# Fitting a minibinder to a YcfA family protein

A surface that mixes greasy side chains with lysines poses an awkward chemical problem. Hydrocarbon favors burial, while charged tips need water or a polar partner, and a binder has to accommodate both within a small area. This site, on a YcfA family protein from Dyadobacter, was such a surface, and the binder was a helical miniprotein of 90 residues. All structures and changes in binding described here were computed, and none was measured.

Target sequence: MTQIKKLLAWFHSKPKDLVWRELILILKFYGYEELPPGKTGGSRIKFADHEKRIISLHKPHPTPIVKSYVIDQIITTLKENGKIKND

Starting binder: SEEEEERLAMELTIAVMGGVLGGKPREKVMRKVRRIMGRISYRSALEVLNVVRELAAELSISPKGARLLEEVLREMARLVRRKRREALAQ

In silico complex, binder last:
Amino acid sequence: MTQIKKLLAWFHSKPKDLVWRELILILKFYGYEELPPGKTGGSRIKFADHEKRIISLHKPHPTPIVKSYVIDQIITTLKENGKIKND
Amino acid sequence: SEEEEERLAMELTIAVMGGVLGGKPREKVMRKVRRIMGRISYRSALEVLNVVRELAAELSISPKGARLLEEVLREMARLVRRKRREALAQ
Repeated sequence: MTQIKKLLAWFHSKPKDLVWRELILILKFYGYEELPPGKTGGSRIKFADHEKRIISLHKPHPTPIVKSYVIDQIITTLKENGKIKND
Repeated sequence: SEEEEERLAMELTIAVMGGVLGGKPREKVMRKVRRIMGRISYRSALEVLNVVRELAAELSISPKGARLLEEVLREMARLVRRKRREALAQ
């Protein structure tokens, strides 16, 4: 239950050990859905909100660890898209 | 199990907030809410209701999203009251 609140707080702390599965839950919370692979495929996985604004990510490999700079980029995008209030 | 209850509670919270923030159809969100609410305890349902209220207060929600949220919260509160009555009858 409170696990989602803890996950969100941890995400905002820009952790070094956030895993892909946890990031997916966070994106779903903010109203993003994973899109089907494009015609060219590629290694990027794309997520869209209801206004078709895109977050495009590389799935981490070989480990599932999401790099902190990616978390920074996602937080910035979420603020720009009005999902998170500024400070 | 307690682990299953926790997973369902997280799924419910995400379904509500993701639907509200993601502009999902009311029917889709409400169907999922009712399905998960039917599978969790009174205590878990009450906790999710309170968490959703708390999280919604911290977010920027569109007028359309706010209307959906109000409808979802009303239905969840109704289901929580039903679960409380059922729990007390046991």

At the start, the binder's first helix lay across the target's I4, L25, K28, F29 and Y30, while its third helix met M1, K5 and F29. Salt bridges joined binder K24 to target E33 and binder E54 to target K5. Each candidate added mutations to the baseline, the best design up to that point. Mutations always refer to the binder.

1. The first candidate combined S44->T and L55->V in the third helix. S44 had no lasting contact, while L55 rested on the target's K5 and F29. The pair was predicted to be tolerated but brought no gain, so the baseline stayed. T44 remained out of contact, and the shorter V55 kept F29 but lost K5, apparently at little cost.

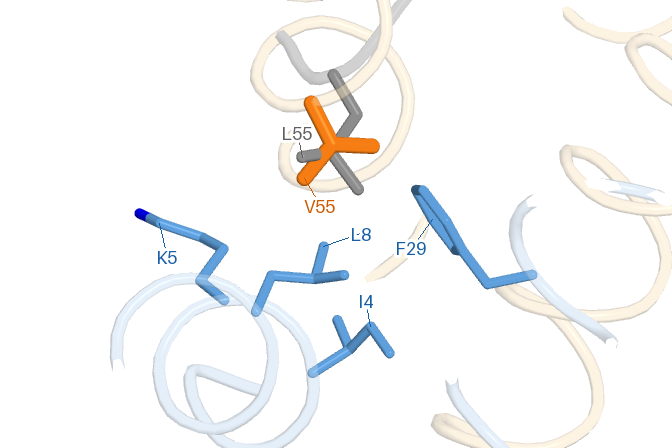
L55->V beside target I4, K5, L8 and F29, with the old side chain gray, the new one orange and target residues blue. Only one of the repeated predictions is pictured each time, with dashes for its possible hydrogen bonds; the text follows the consensus of the predictions, so the two can differ.

2. Next came L21->W and V48->A. L21, in the first helix, leaned on target Y30 and made backbone hydrogen bonds to H50 and K83; V48, in the third, grazed M1. The candidate scored level with the baseline and was set aside. W21 hydrogen-bonded to the backbone of target F29 and Y30, and A48 settled against M1, but binder I14 lost I4, L25 and F29. Gains and losses may have cancelled.

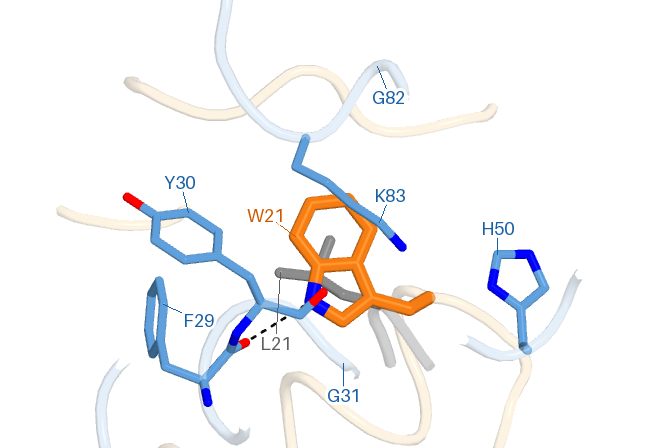
L21->W among target F29, Y30, G31, H50 and K83.

3. M10->P and I14->Y changed the first helix, where M10 covered target Q3 and I4, and I14 touched I4, L25, K28 and F29. The predicted loss was large, and no reliable bound arrangement emerged. Proline lacks the amide hydrogen a helix needs, and tyrosine may have been too bulky, so either could have been responsible.

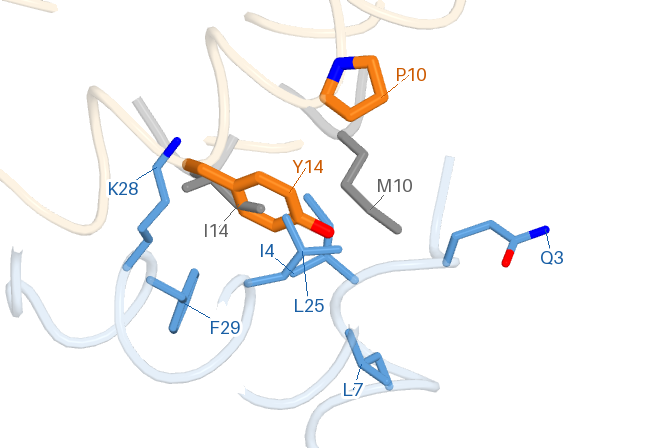
M10->P and I14->Y near target Q3, I4, L25, K28 and F29.

4. V48->A returned, now with S60->V. V48 only brushed target M1, and S60, in the loop after the third helix, only brushed G82 and K85. This was a predicted gain, and both mutations entered the baseline. A48 made no steady contact, whereas V60 nestled against target G82, K83, I84 and K85, and binder A57 gained a backbone hydrogen bond to K85. Valine plausibly suited the isoleucine and the lysines' hydrocarbon stems, though it was not tested alone.

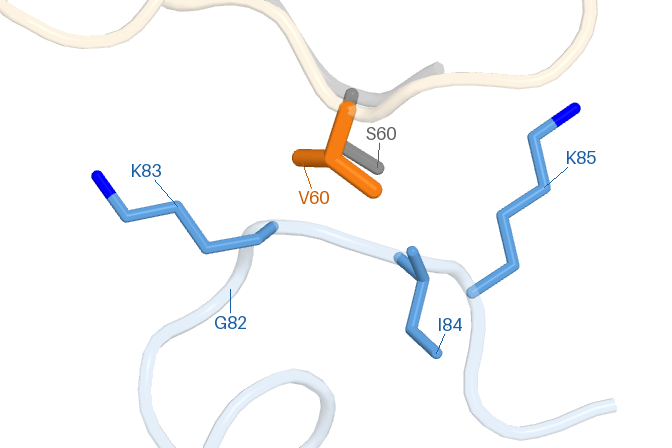
S60->V beside target G82, K83, I84 and K85.

5. L55->I was paired with V60->Q. In the new baseline, L55 touched target K5, L8 and F29, and V60 lay along G82 to K85. The candidate scored below the baseline. I55 lost L8, and Q60 held only K85. Both changes thinned the nonpolar contact, a likely source of the loss.

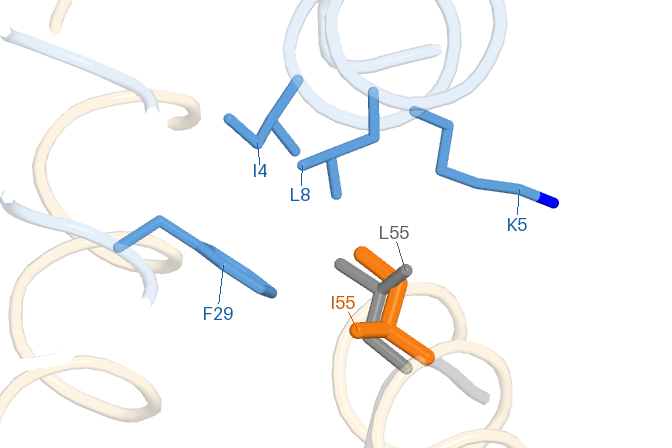
L55->I with target I4, K5, L8 and F29.

6. L59->T and V60->E altered neighboring loop residues, one resting on target F29 and the other on G82 to K85. Together they were predicted to be harmful. T59 left F29 and merely skimmed K83, while E60 kept only G82 and K85. Glutamate formed no salt bridge despite the nearby lysines, so nothing obvious repaid the lost packing.

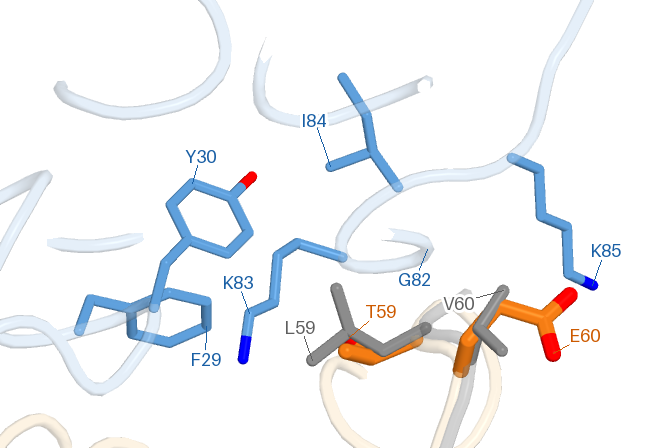
L59->T and V60->E near target F29, Y30 and G82 to K85.

7. G18->A and E58->L came next. G18, in the first helix, shared a backbone hydrogen bond with target F29, and E58, in the third, lightly touched K85. The result was a predicted loss. A18 lacked the hydrogen bond, L58 only grazed K83 and K85, and binder V60 slipped off I84. Even a methyl group at position 18 may have prevented the backbones from approaching closely.

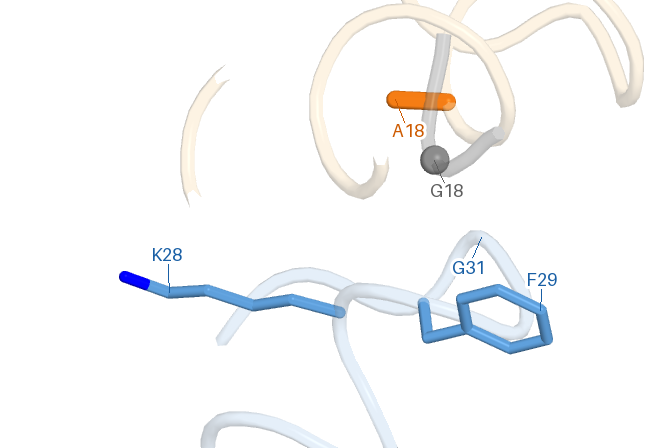
G18->A beside target K28, F29 and G31.

8. M17->F and L21->M replaced first-helix residues that sat against target F29 and Y30, respectively. The changes were predicted to be harmless, but with no advantage they were not kept. F17 still met F29, and M21 preserved leucine's contacts while adding packing against K83. Both positions seemed to accept another sizeable hydrophobic side chain.

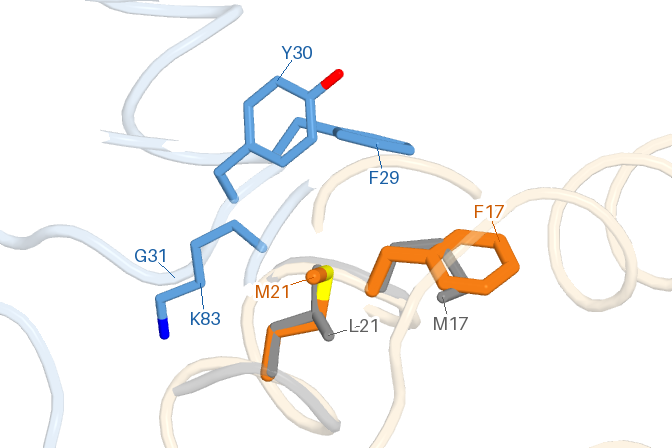
M17->F and L21->M with target F29, Y30, G31 and K83.

9. L21->V was combined with E58->P. L21 had its contact with target Y30 and backbone bonds to H50 and K83, while E58 was only just within reach of K85. The candidate scored far below the baseline. V21 lost the K83 bond, P58 still grazed K85, and binder I14 and G18 both let go of F29. Proline may have distorted the third helix, or the branched valine may have shifted the first.

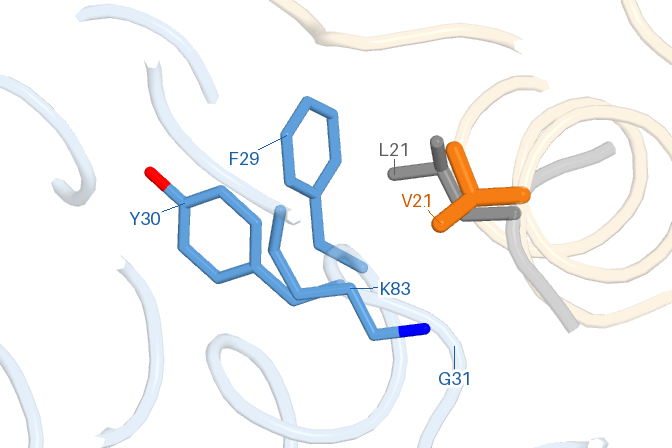
L21->V near target F29, Y30, G31 and K83.

10. M10->S and I14->L changed the residues covering target Q3 and I4 and the patch of I4, L25, K28 and F29. They were predicted to be severely damaging. S10 lost Q3 but hydrogen-bonded to the backbone of I4, L14 kept the same partners, and binder K32 came near the like-charged target K28. Lost burial and repulsion could have contributed, though the contacts hardly explained so large a drop.

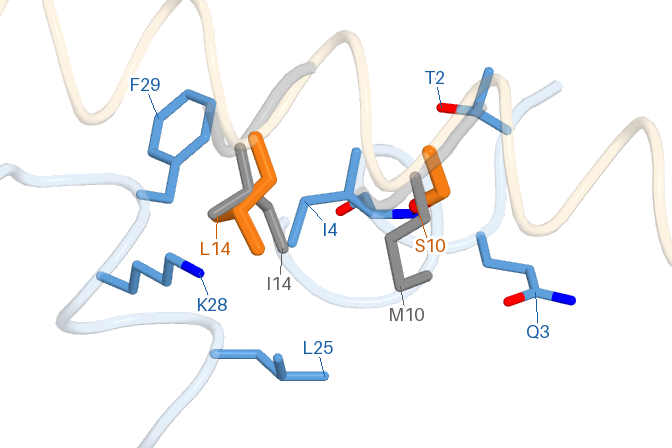
M10->S and I14->L beside target Q3, I4, L25, K28 and F29.

11. G22->D and V60->D introduced acids where G22, in the first helix, skimmed target G31 and H50, and where V60 lay against G82 to K85. A large predicted loss followed, with no dependable model of the complex. Aspartate may have crowded the space at position 22 or been costly to bury at 60.

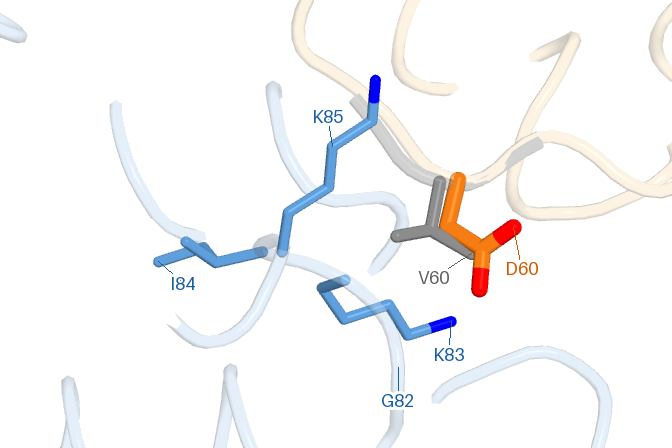
V60->D with target G82, K83, I84 and K85.

12. T13->S and L55->K were tried together. T13, in the first helix, touched target I4, and L55 touched K5, L8 and F29. The candidate scored below the baseline. S13 kept I4, but K55 lost K5, and binder V60 lost I84. A positive charge probably fitted poorly beside a target lysine and nonpolar side chains, although serine's smaller surface could also have mattered.

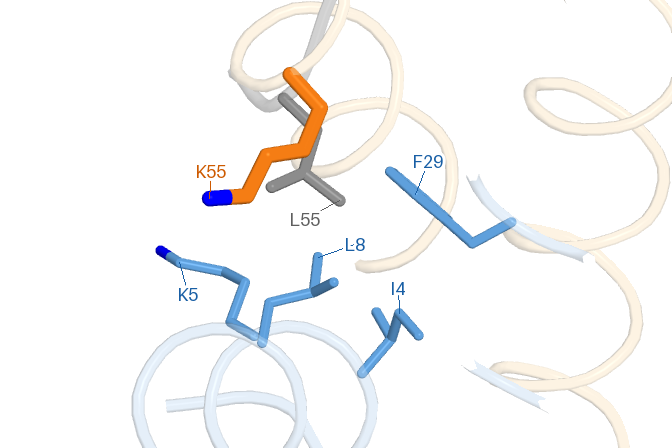
L55->K among target I4, K5, L8 and F29.

13. T13->I and L59->V replaced the threonine on target I4 and the loop leucine on F29. The pair was predicted to be advantageous and became part of the baseline. I13 stayed on I4, while V59 made only glancing contacts with F29, Y30, K83 and K85. Isoleucine may have offered I4 a better nonpolar partner, but the contacts did not clearly explain the gain or assign it to either mutation.

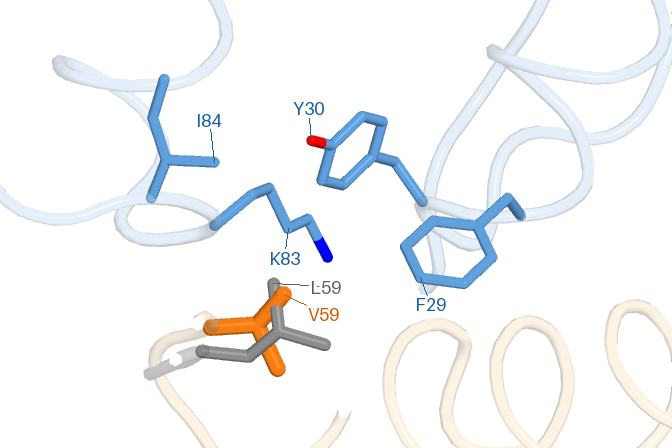
L59->V near target F29, Y30, K83 and I84.

14. M10->A accompanied G65->Q. M10 lay over target Q3 and I4, while G65, in the fourth helix, had no regular partner. This was predicted to be harmful. A10 kept only I4, and Q65 brushed H50. Despite new contacts from binder I13 and E47, L21 lost its bond to target K83 and L55 lost K5. As with serine earlier, a short side chain at position 10 may have covered too little.

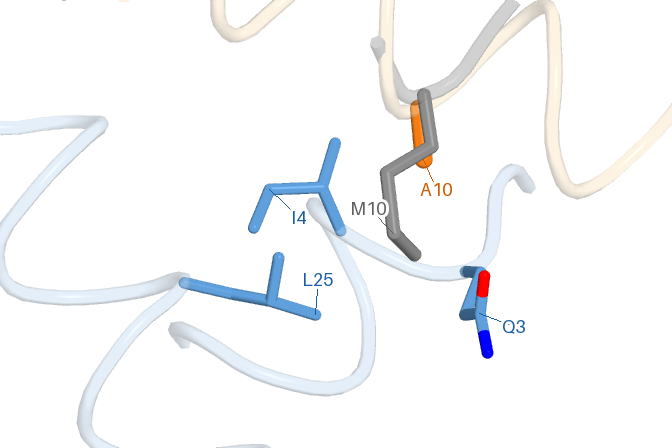
M10->A beside target Q3, I4 and L25.

15. L21->K and E54->T removed the leucine on target Y30 and the glutamate that formed a salt bridge with K5. The candidate scored far below the baseline and could not be placed on the target with confidence. Losing the ion pair and putting a positive charge near target K83 were both plausible causes.

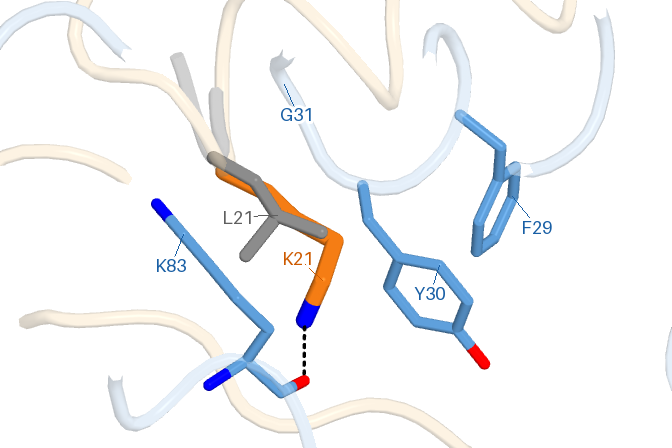
L21->K with target F29, Y30, G31 and K83.

16. E6->D and V60->A shortened two side chains. E6, in the first helix, hydrogen-bonded to target Q3, and V60 lay along G82 to K85 with a backbone bond to K83. The outcome was a predicted loss. D6 only grazed Q3, and A60 retained the backbone bond but none of the packing. Both residues were probably too short for their former roles.

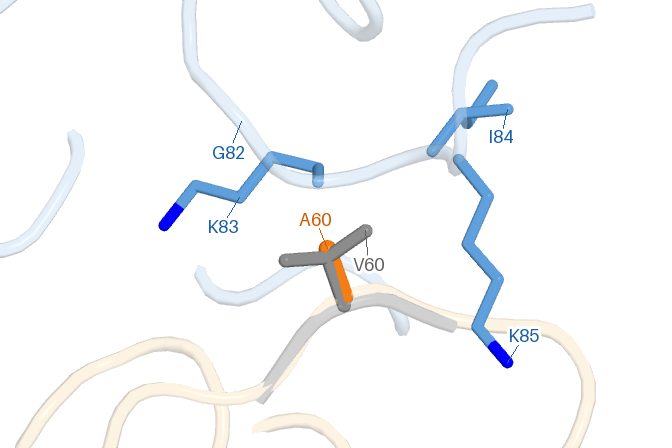
V60->A beside target G82, K83, I84 and K85.

The best design overall was candidate 13, carrying T13->I, V48->A, L59->V and S60->V. It scored above the starting binder, and its interface was predicted with confidence.

Final binder: SEEEEERLAMELIIAVMGGVLGGKPREKVMRKVRRIMGRISYRSALEALNVVRELAAEVVISPKGARLLEEVLREMARLVRRKRREALAQ

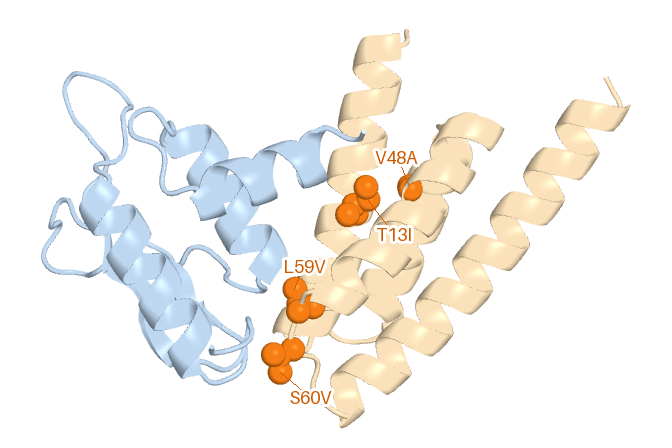
The final complex, with the target pale blue, the binder pale orange and side chains that differ from the start shown as orange spheres.

Because mutations came in pairs, preferences at single positions remain inferences. The predictions favor a nonpolar first helix, with binder M10, I13 and I14 around target I4, a sizeable hydrophobe at 17 on F29, and leucine or methionine at 21 on Y30. Glycine at 18 seems to leave room for the backbone bond to F29. They also favor leucine or valine at 55 against target F29, and valine at 60 along G82 to K85, where smaller, polar and acidic alternatives all appeared in lower-scoring designs.

Around this core, the favored design keeps polar pairs from binder E6, K24 and E54 to target Q3, E33 and K5, respectively. The predictions argue against proline in the contacting helices, short side chains at 10, lysine at 21 or 55, and acids at 22 or 60. Beside the target's K83 and K85, they favor a compact hydrophobe over an opposite charge.